Scientist: The surface this binder covers, on a MarR family transcriptional regulator from Eubacteriales, is a hydrophobic patch between helices, bordered by glutamates and an acidic tail.

The target sequence is MKQFLIKQIFATVFSLNNKIQEESNKLSGKITLRQFMLMLAVEHIPSGERSYNMLAKKLGTTKQNAKQLVESLQRKQYVCIEPHATDKRAVNISLTPAGLQAALEFAEASDGFLNRAAEKFTTEELEQLWALLKRFYAFDGIEMDGFDNHEEETE

The starting 64-residue minibinder is MSDEDEEELEEVLELAEEGAAKSPEVIRKMVRILLRQGNWRNPSPIARKALRYIHRYLRRIFRS

Backbone model:
């Protein structure tokens, strides 16, 4: 039973990820879900601490994939990169006003989809689902960073 | 930034300070004004304040 369930969950996560990406990529003609999530990752990492490794860890992906996402957004002028004087691994990446606009539009377009998905669950079911998914993510001992960081004031 | 843009941005920032900073419409308006600027890399003090509201809004979209 336990081996059957974990194999079903494994397959379900794969299919669910594909379905979410397909639905989300219909929301905007400007950016994909992966590009939006990269931009969100940038916002959730303090500006002096950004690196391709930190972005990759935030997204649960590889450094190479994070770099490719950054480069695609840079070509669209949605992000800019400044040289970092002292740390060669640091990436001084920020969202441009055009990038901020694209991210805001994507987030607004996704609200309908997210609300429809949420209607299938109680709050308690969502809390439990999130906790269980985080436990699954950590199967190798590496905890999910998440997108629930505390708010920091900027100047 | 033109005087007209600065006045418009000041008006939107007053709305944000009165508690409308969580409104997507207020945030979108800030971004539209900033897009009209050619040099966002060295923003004026008022543009910097608007950017702080916009970044805070984006960081919080998954928290609220």
């Amino acid at each position: 039973m336990k081996q059957f369930l974990i194999k079903q969950i494994f397959a379900t996560v794969f299919s669910l990820n594909n379905k979410i990406q397909e639905e989300s990529n219909k929301l905007s003609g400007k950016i994909t879900l992966r590009q939006f999530m990269l931009m969100l990752a940038v916002e959730h990492i303090p500006s002096g601490e950004r690196s391709y490794n930190m972005l990759a860890k935030k997204l649960g992906t590889t450094k190479q994939n994070a770099k490719q996402l950054v480069e695609s957004l840079q070509r669209k002028q949605y992000v800019c990169i400044e040289p970092h004087a002292t740390d060669k691994r640091a990436v001084n990446i920020s969202l441009t006003p055009a990038g901020l606009q694209a991210a805001l539009e994507f987030a607004e377009a996704s609200d309908g989809f997210l609300n429809r998905a949420a209607e299938k669950f109680t709050t308690e079911e969502l809390e439990q689902l999130w906790a269980l998914l985080k436990r699954f993510y950590a199967f190798d001992g590496i905890e999910m960073d998440g997108f629930d960081n505390h708010e920091e004031e900027t100047e | 930034m033109s005087d007209e843009d600065e006045e418009e941005l000041e008006e939107v920032l007053e709305l944000a300070e009165e508690g409308a900073a969580k409104s997507p419409e207020v945030i979108r308006k800030m971004v539209r004004i900033l897009l009209r600027q050619g040099n966002w890399r060295n923003p004026s003090p008022i543009a910097r304040k608007a950017l702080r509201y916009i970044h805070r809004y984006l960081r919080r979209i998954f928290r609220s």

How does it sit there?

Colleague: Its second and third helices, and the loop between them, lie against the target. Every structure here, and every rise, fall or lack of change in affinity, is computed rather than measured. Each variant is compared with the current lead, initially the starting design.

Scientist: What does R52→M do, in the binder's third helix?

Colleague: Predicted affinity is essentially unchanged. Arginine only grazes T154 and E155 on the target's tail, and methionine finds no stable partner, so there seems little to lose.

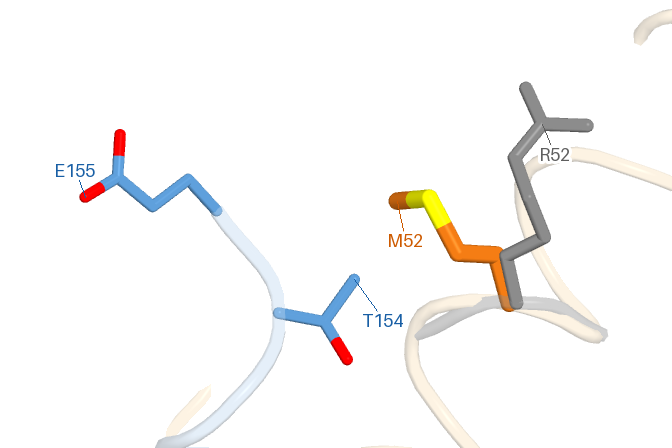
R52→M near target T154 and E155, with the old side chain gray, the new one orange and target residues blue. Each close-up shows one of several predicted models, with close polar atoms joined by dashes; the text goes by what most predictions agree on, which may be fewer bonds.

Scientist: And R48→Y, earlier in that helix?

Colleague: The modelled interaction stays about as strong. Arginine brushes the target's E155, while tyrosine makes no lasting contact. Binder I61 settles against target A107, without evident benefit.

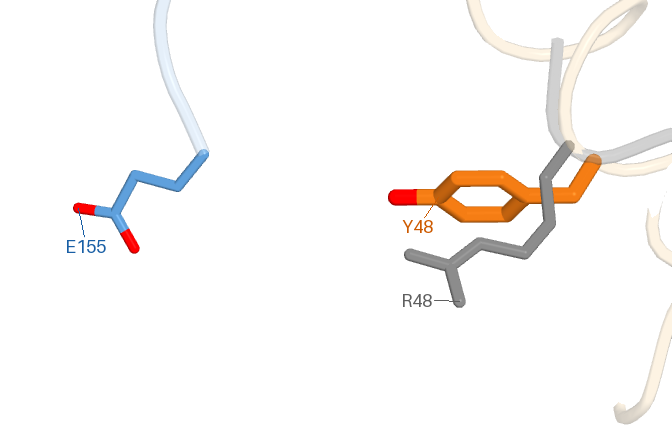
R48→Y near target E155.

Scientist: What about W40→Y + I61→V, in the loop and third helix?

Colleague: This variant is predicted to bind about equally well. Tryptophan covers the target's C80, T96 and P97, whereas the smaller tyrosine keeps only P97. Valine rests more firmly on target A107 than isoleucine does, so losses and gains may cancel.

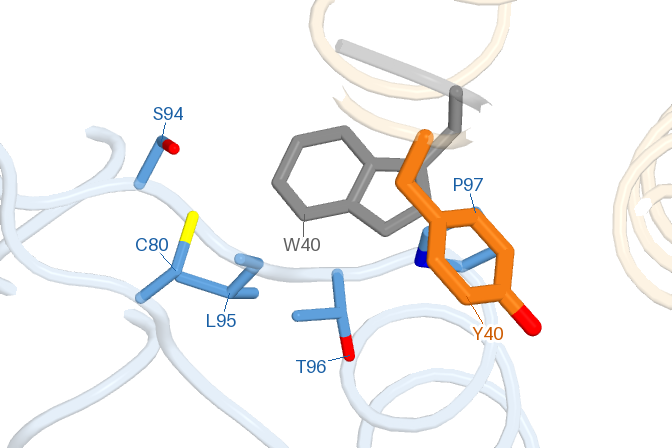
W40→Y with target C80, T96 and P97.

Scientist: How does I27→V fare in the second helix?

Colleague: Predicted affinity holds steady. Both hydrophobic side chains reach the target's L104, so the shorter one appears sufficient, although binder L58 loses touch with that leucine.

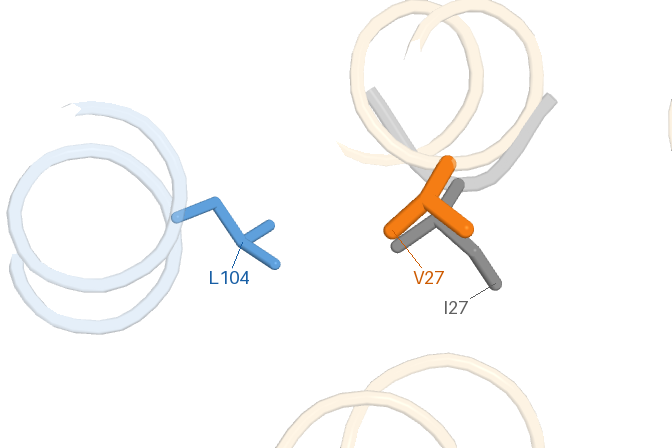
I27→V beside target L104.

Scientist: And I54→L + R56→H, both in the third helix?

Colleague: There is no appreciable change in predicted affinity. Isoleucine sits against the target's L100, while leucine only skims L100 and L104. Histidine gives up arginine's salt bridge to target E151. That bridge may matter little, or new contacts by binder P24, R59 and I61 may compensate.

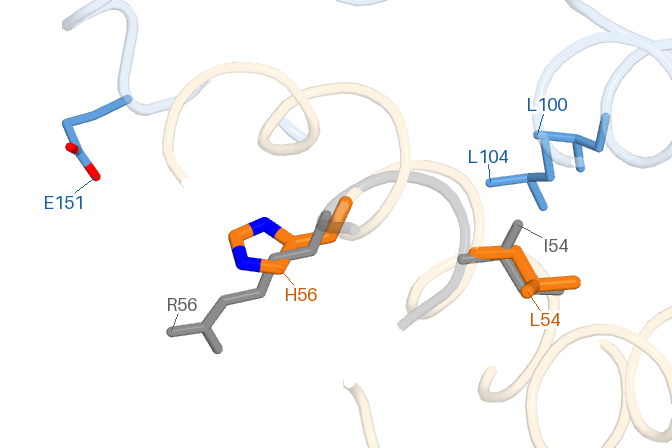
I54→L + R56→H with target L100, L104 and E151.

Scientist: What happens with W40→H + R52→S?

Colleague: The modelled interaction is much the same. Histidine in the loop loses tryptophan's contacts with target C80, T96 and P97, and serine loses arginine's faint touch on the tail. The tryptophan looks dispensable despite the surface it covers.

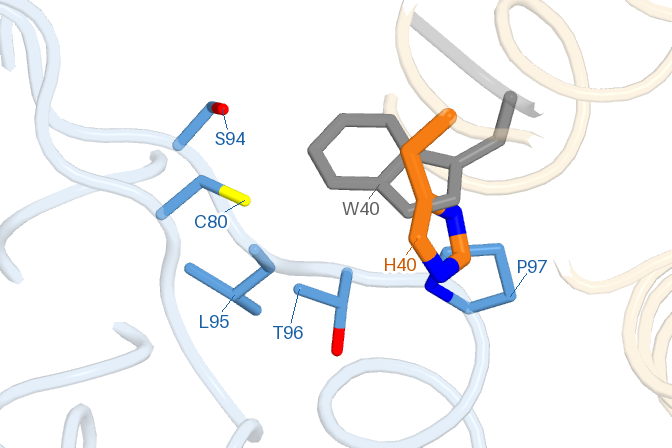
W40→H with target C80, T96 and P97.

Scientist: What about P24→R, in the second helix?

Colleague: It is predicted to bind neither better nor worse. Proline hardly reaches the target's E108; arginine lies against it and forms a salt bridge with target D111. Water competes for exposed charges, which may explain the lack of benefit.

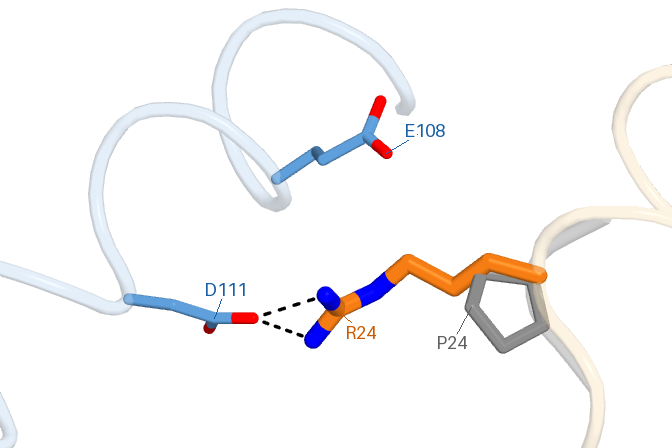
P24→R with target E108 and D111.

Scientist: And V31→Y + R63→K, in the second and third helices?

Colleague: Predicted affinity decreases. Tyrosine keeps valine's contact with the target's Q101 and extends to L104, which binder I27 no longer reaches. Lysine loses arginine's hydrogen bond to the backbone of target N149 and its contact with H150. Either crowding by the ring or release of the tail could be responsible.

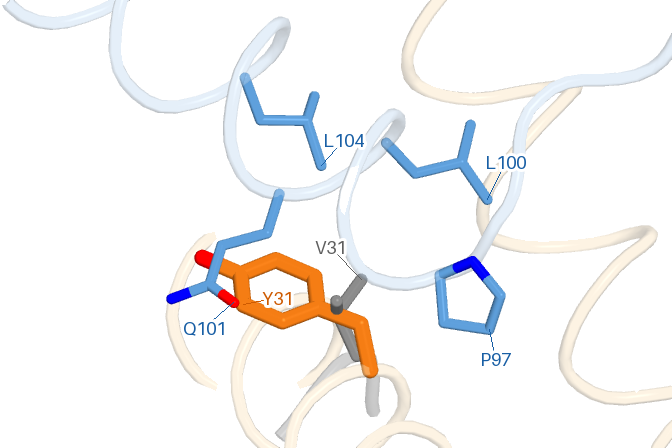
V31→Y with target Q101 and L104.

Scientist: How about L35→W + R41→V, in the second helix and loop?

Colleague: The modelled interaction gets weaker. Leucine fits against the target's P97, A98 and Q101, but the bulky tryptophan misses Q101. Valine cannot replace arginine's salt bridge to target E82, and binder W40 leaves target C80. The effects of the two swaps can't be separated.

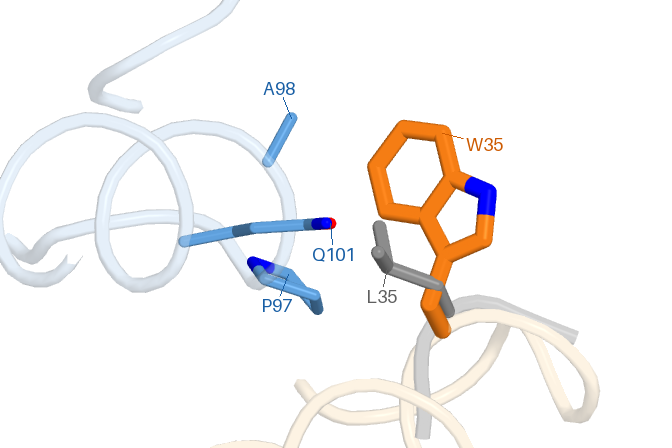
L35→W with target P97, A98 and Q101.

Scientist: What does H55→V do in the third helix?

Colleague: That variant is predicted to bind worse. Histidine hydrogen-bonds to the target's E43 and touches L100. Valine still meets E43, but cannot make that bond and falls short of L100. The position seems to need both reach and a hydrogen-bond donor.

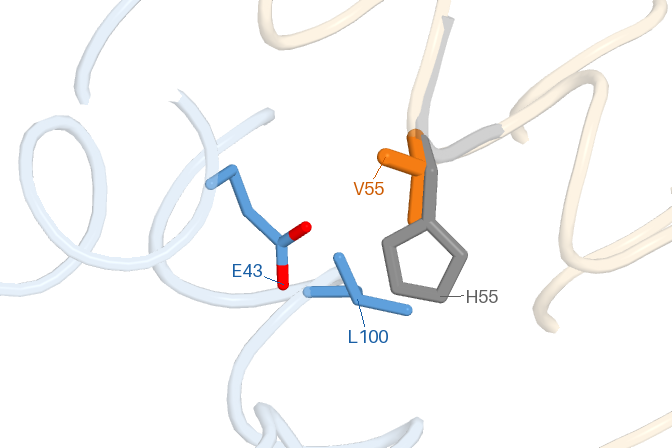
H55→V with target E43 and L100.

Scientist: And R28→F + H55→R, in the second and third helices?

Colleague: Predicted affinity increases, and this becomes the current lead. Phenylalanine trades arginine's salt bridge with target E108 for packing against L104 and E105. Binder R55 keeps histidine's contacts with target E43 and L100, forms a salt bridge with E43 and hydrogen-bonds to the L95 backbone. Binder L58, R59 and I61 gain contacts too. A ring suits the exposed leucine and a long cation suits the glutamate, but neither swap can take sole credit.

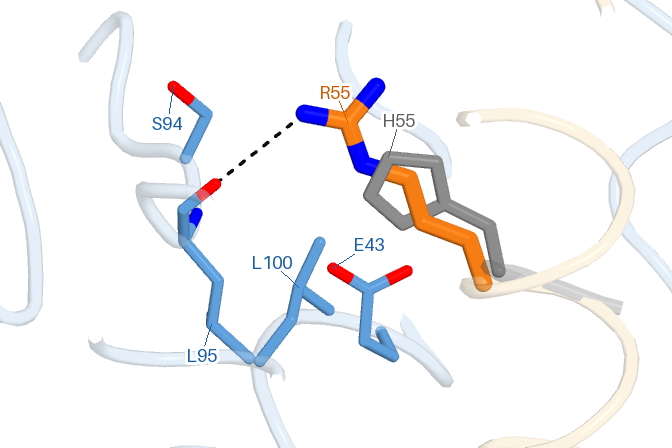
H55→R with target E43, L95 and L100.

Scientist: From that lead, what about L34→W + L35→V in the second helix?

Colleague: The modelled interaction gets much weaker. Tryptophan presses against the target's P97, which leucine only grazes. Valine keeps target P97 and Q101 but loses A98. Binder R55 also loses its bond to the target's L95 backbone and lies near the like-charged target R50, suggesting that the pair disturbs how the binder sits.

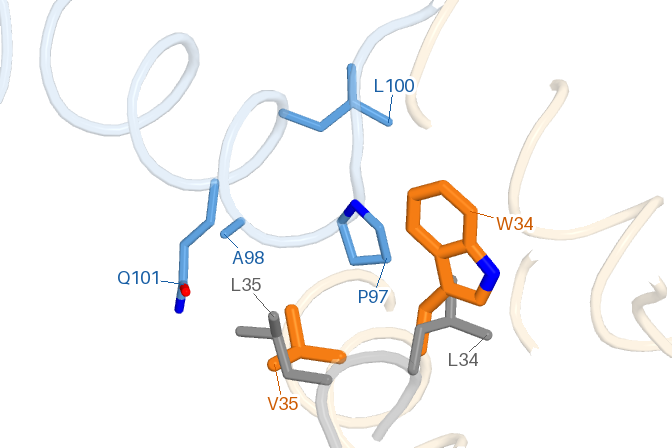
L34→W + L35→V with target P97, A98 and Q101.

Scientist: How does L58→F fare in the third helix?

Colleague: Predicted affinity stays about level. Leucine already nestles among the target's L40, E43, A103 and L104, and phenylalanine adds F36, M39 and L95. However, binder I27 loses target L104, and binder I61 shifts from target A107 to F36. The ring may gain at its neighbours' expense.

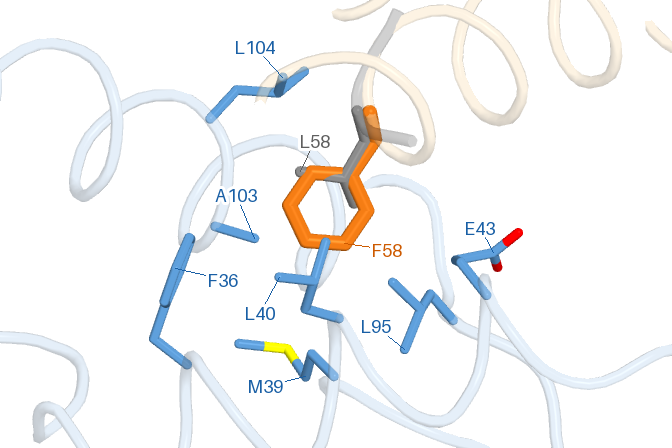
L58→F among target F36, M39, L40, E43, L95, A103 and L104.

Scientist: And L35→F alone?

Colleague: It is predicted to bind far worse. Like tryptophan there, phenylalanine keeps the target's P97 and A98 but loses leucine's contact with Q101. Binder R55 also slips off target L100. A rigid ring probably fits poorly against this end of the target helix.

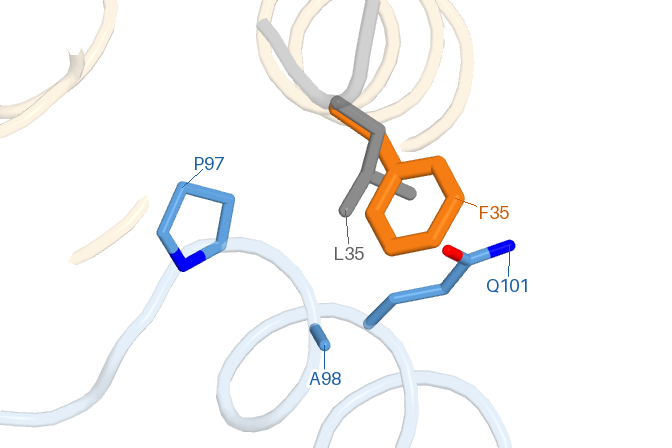
L35→F with target P97, A98 and Q101.

Scientist: What about R60→N, in the third helix?

Colleague: The modelled interaction gets stronger, so the swap joins the current lead. Arginine forms a salt bridge with E151 on the target's tail, while asparagine has no persistent partner. The contacts don't explain the gain, though they suggest this bridge is unnecessary.

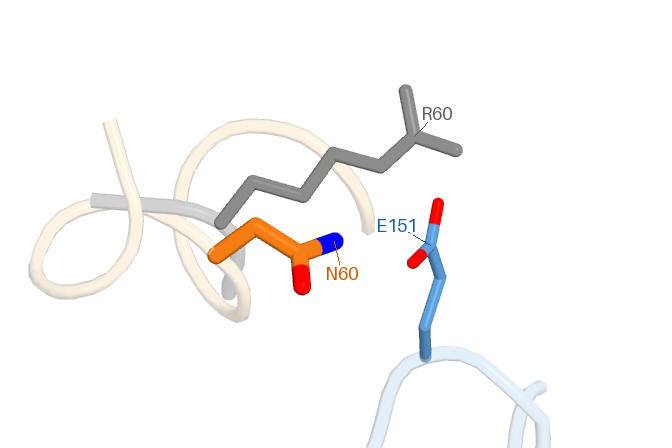
R60→N near target E151.

Scientist: And R32→Y + I61→L, in the second and third helices?

Colleague: Predicted affinity decreases. Tyrosine loses arginine's slight contact with the target's Q101, and leucine sits more loosely than isoleucine against target A107. Binder L58 and F62 also lose target L104 and M37, respectively. Looser hydrophobic packing is a plausible cause, though either swap could produce it.

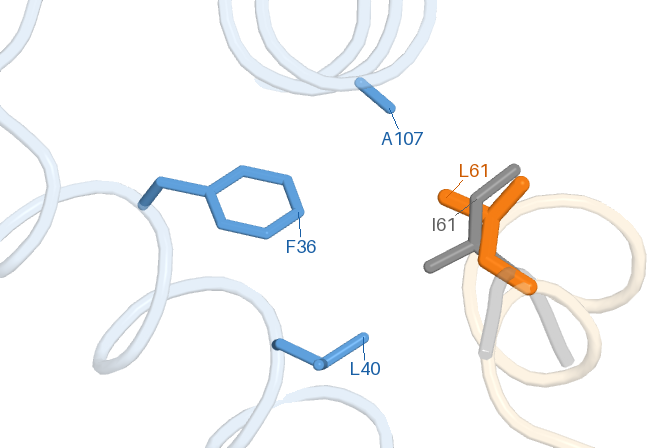
I61→L with target F36, L40 and A107.

Scientist: What happens with L35→V + I54→V?

Colleague: This variant is predicted to bind better and becomes the current lead. Binder V35 keeps target P97 and Q101 while giving up A98, and V54 retains isoleucine's contact with target L100. Binder V31 now reaches L100 too, so smaller side chains may let the helices settle closer. The individual contributions are unresolved, but valine here points to W34 as the likelier problem in the earlier L34→W + L35→V pair.

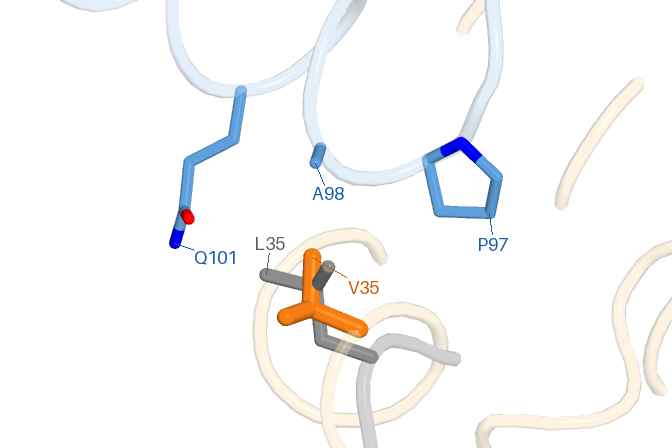
L35→V with target P97, A98 and Q101.

Scientist: Which design is best overall?

Colleague: That one, carrying R28→F + L35→V + I54→V + H55→R + R60→N. It is predicted to bind far better than the start, with a confidently modelled interface.

Its sequence is MSDEDEEELEEVLELAEEGAAKSPEVIFKMVRILVRQGNWRNPSPIARKALRYVRRYLRNIFRS

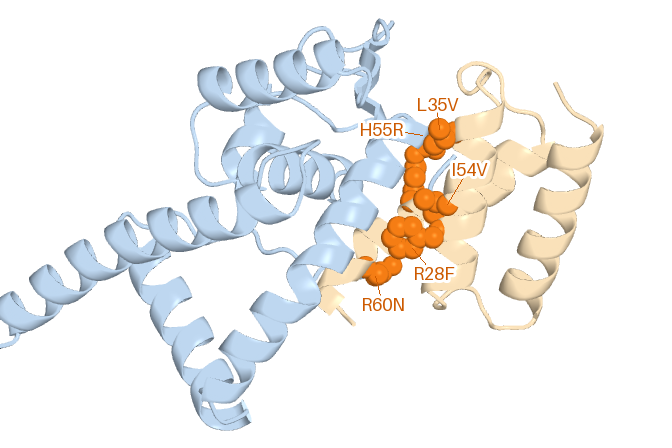
The final complex, with the target pale blue, the binder pale orange and side chains that differ from the start as orange spheres.

Scientist: So what does this target want from a binder?

Colleague: The predictions favor closely fitted hydrophobic side chains. Binder V31, V35 and V54 cover the target's P97, L100 and Q101, while F28 and Y57 cover target L104. Binder L58, I61 and F62 continue across target M37, L40, A103, A107 and F147. At binder position 55, they favor a long, positive hydrogen-bond donor facing target E43 and the L95 backbone, with binder R59 alongside.

They argue against an aromatic ring at binder position 35 or valine at 55 and, less certainly because the swaps are paired, against large rings at 31 and 34. Extra bulk at 58 or a peripheral salt bridge from 24 brings no predicted gain, and at 60 neutral asparagine is favored over an arginine reaching for the acidic tail.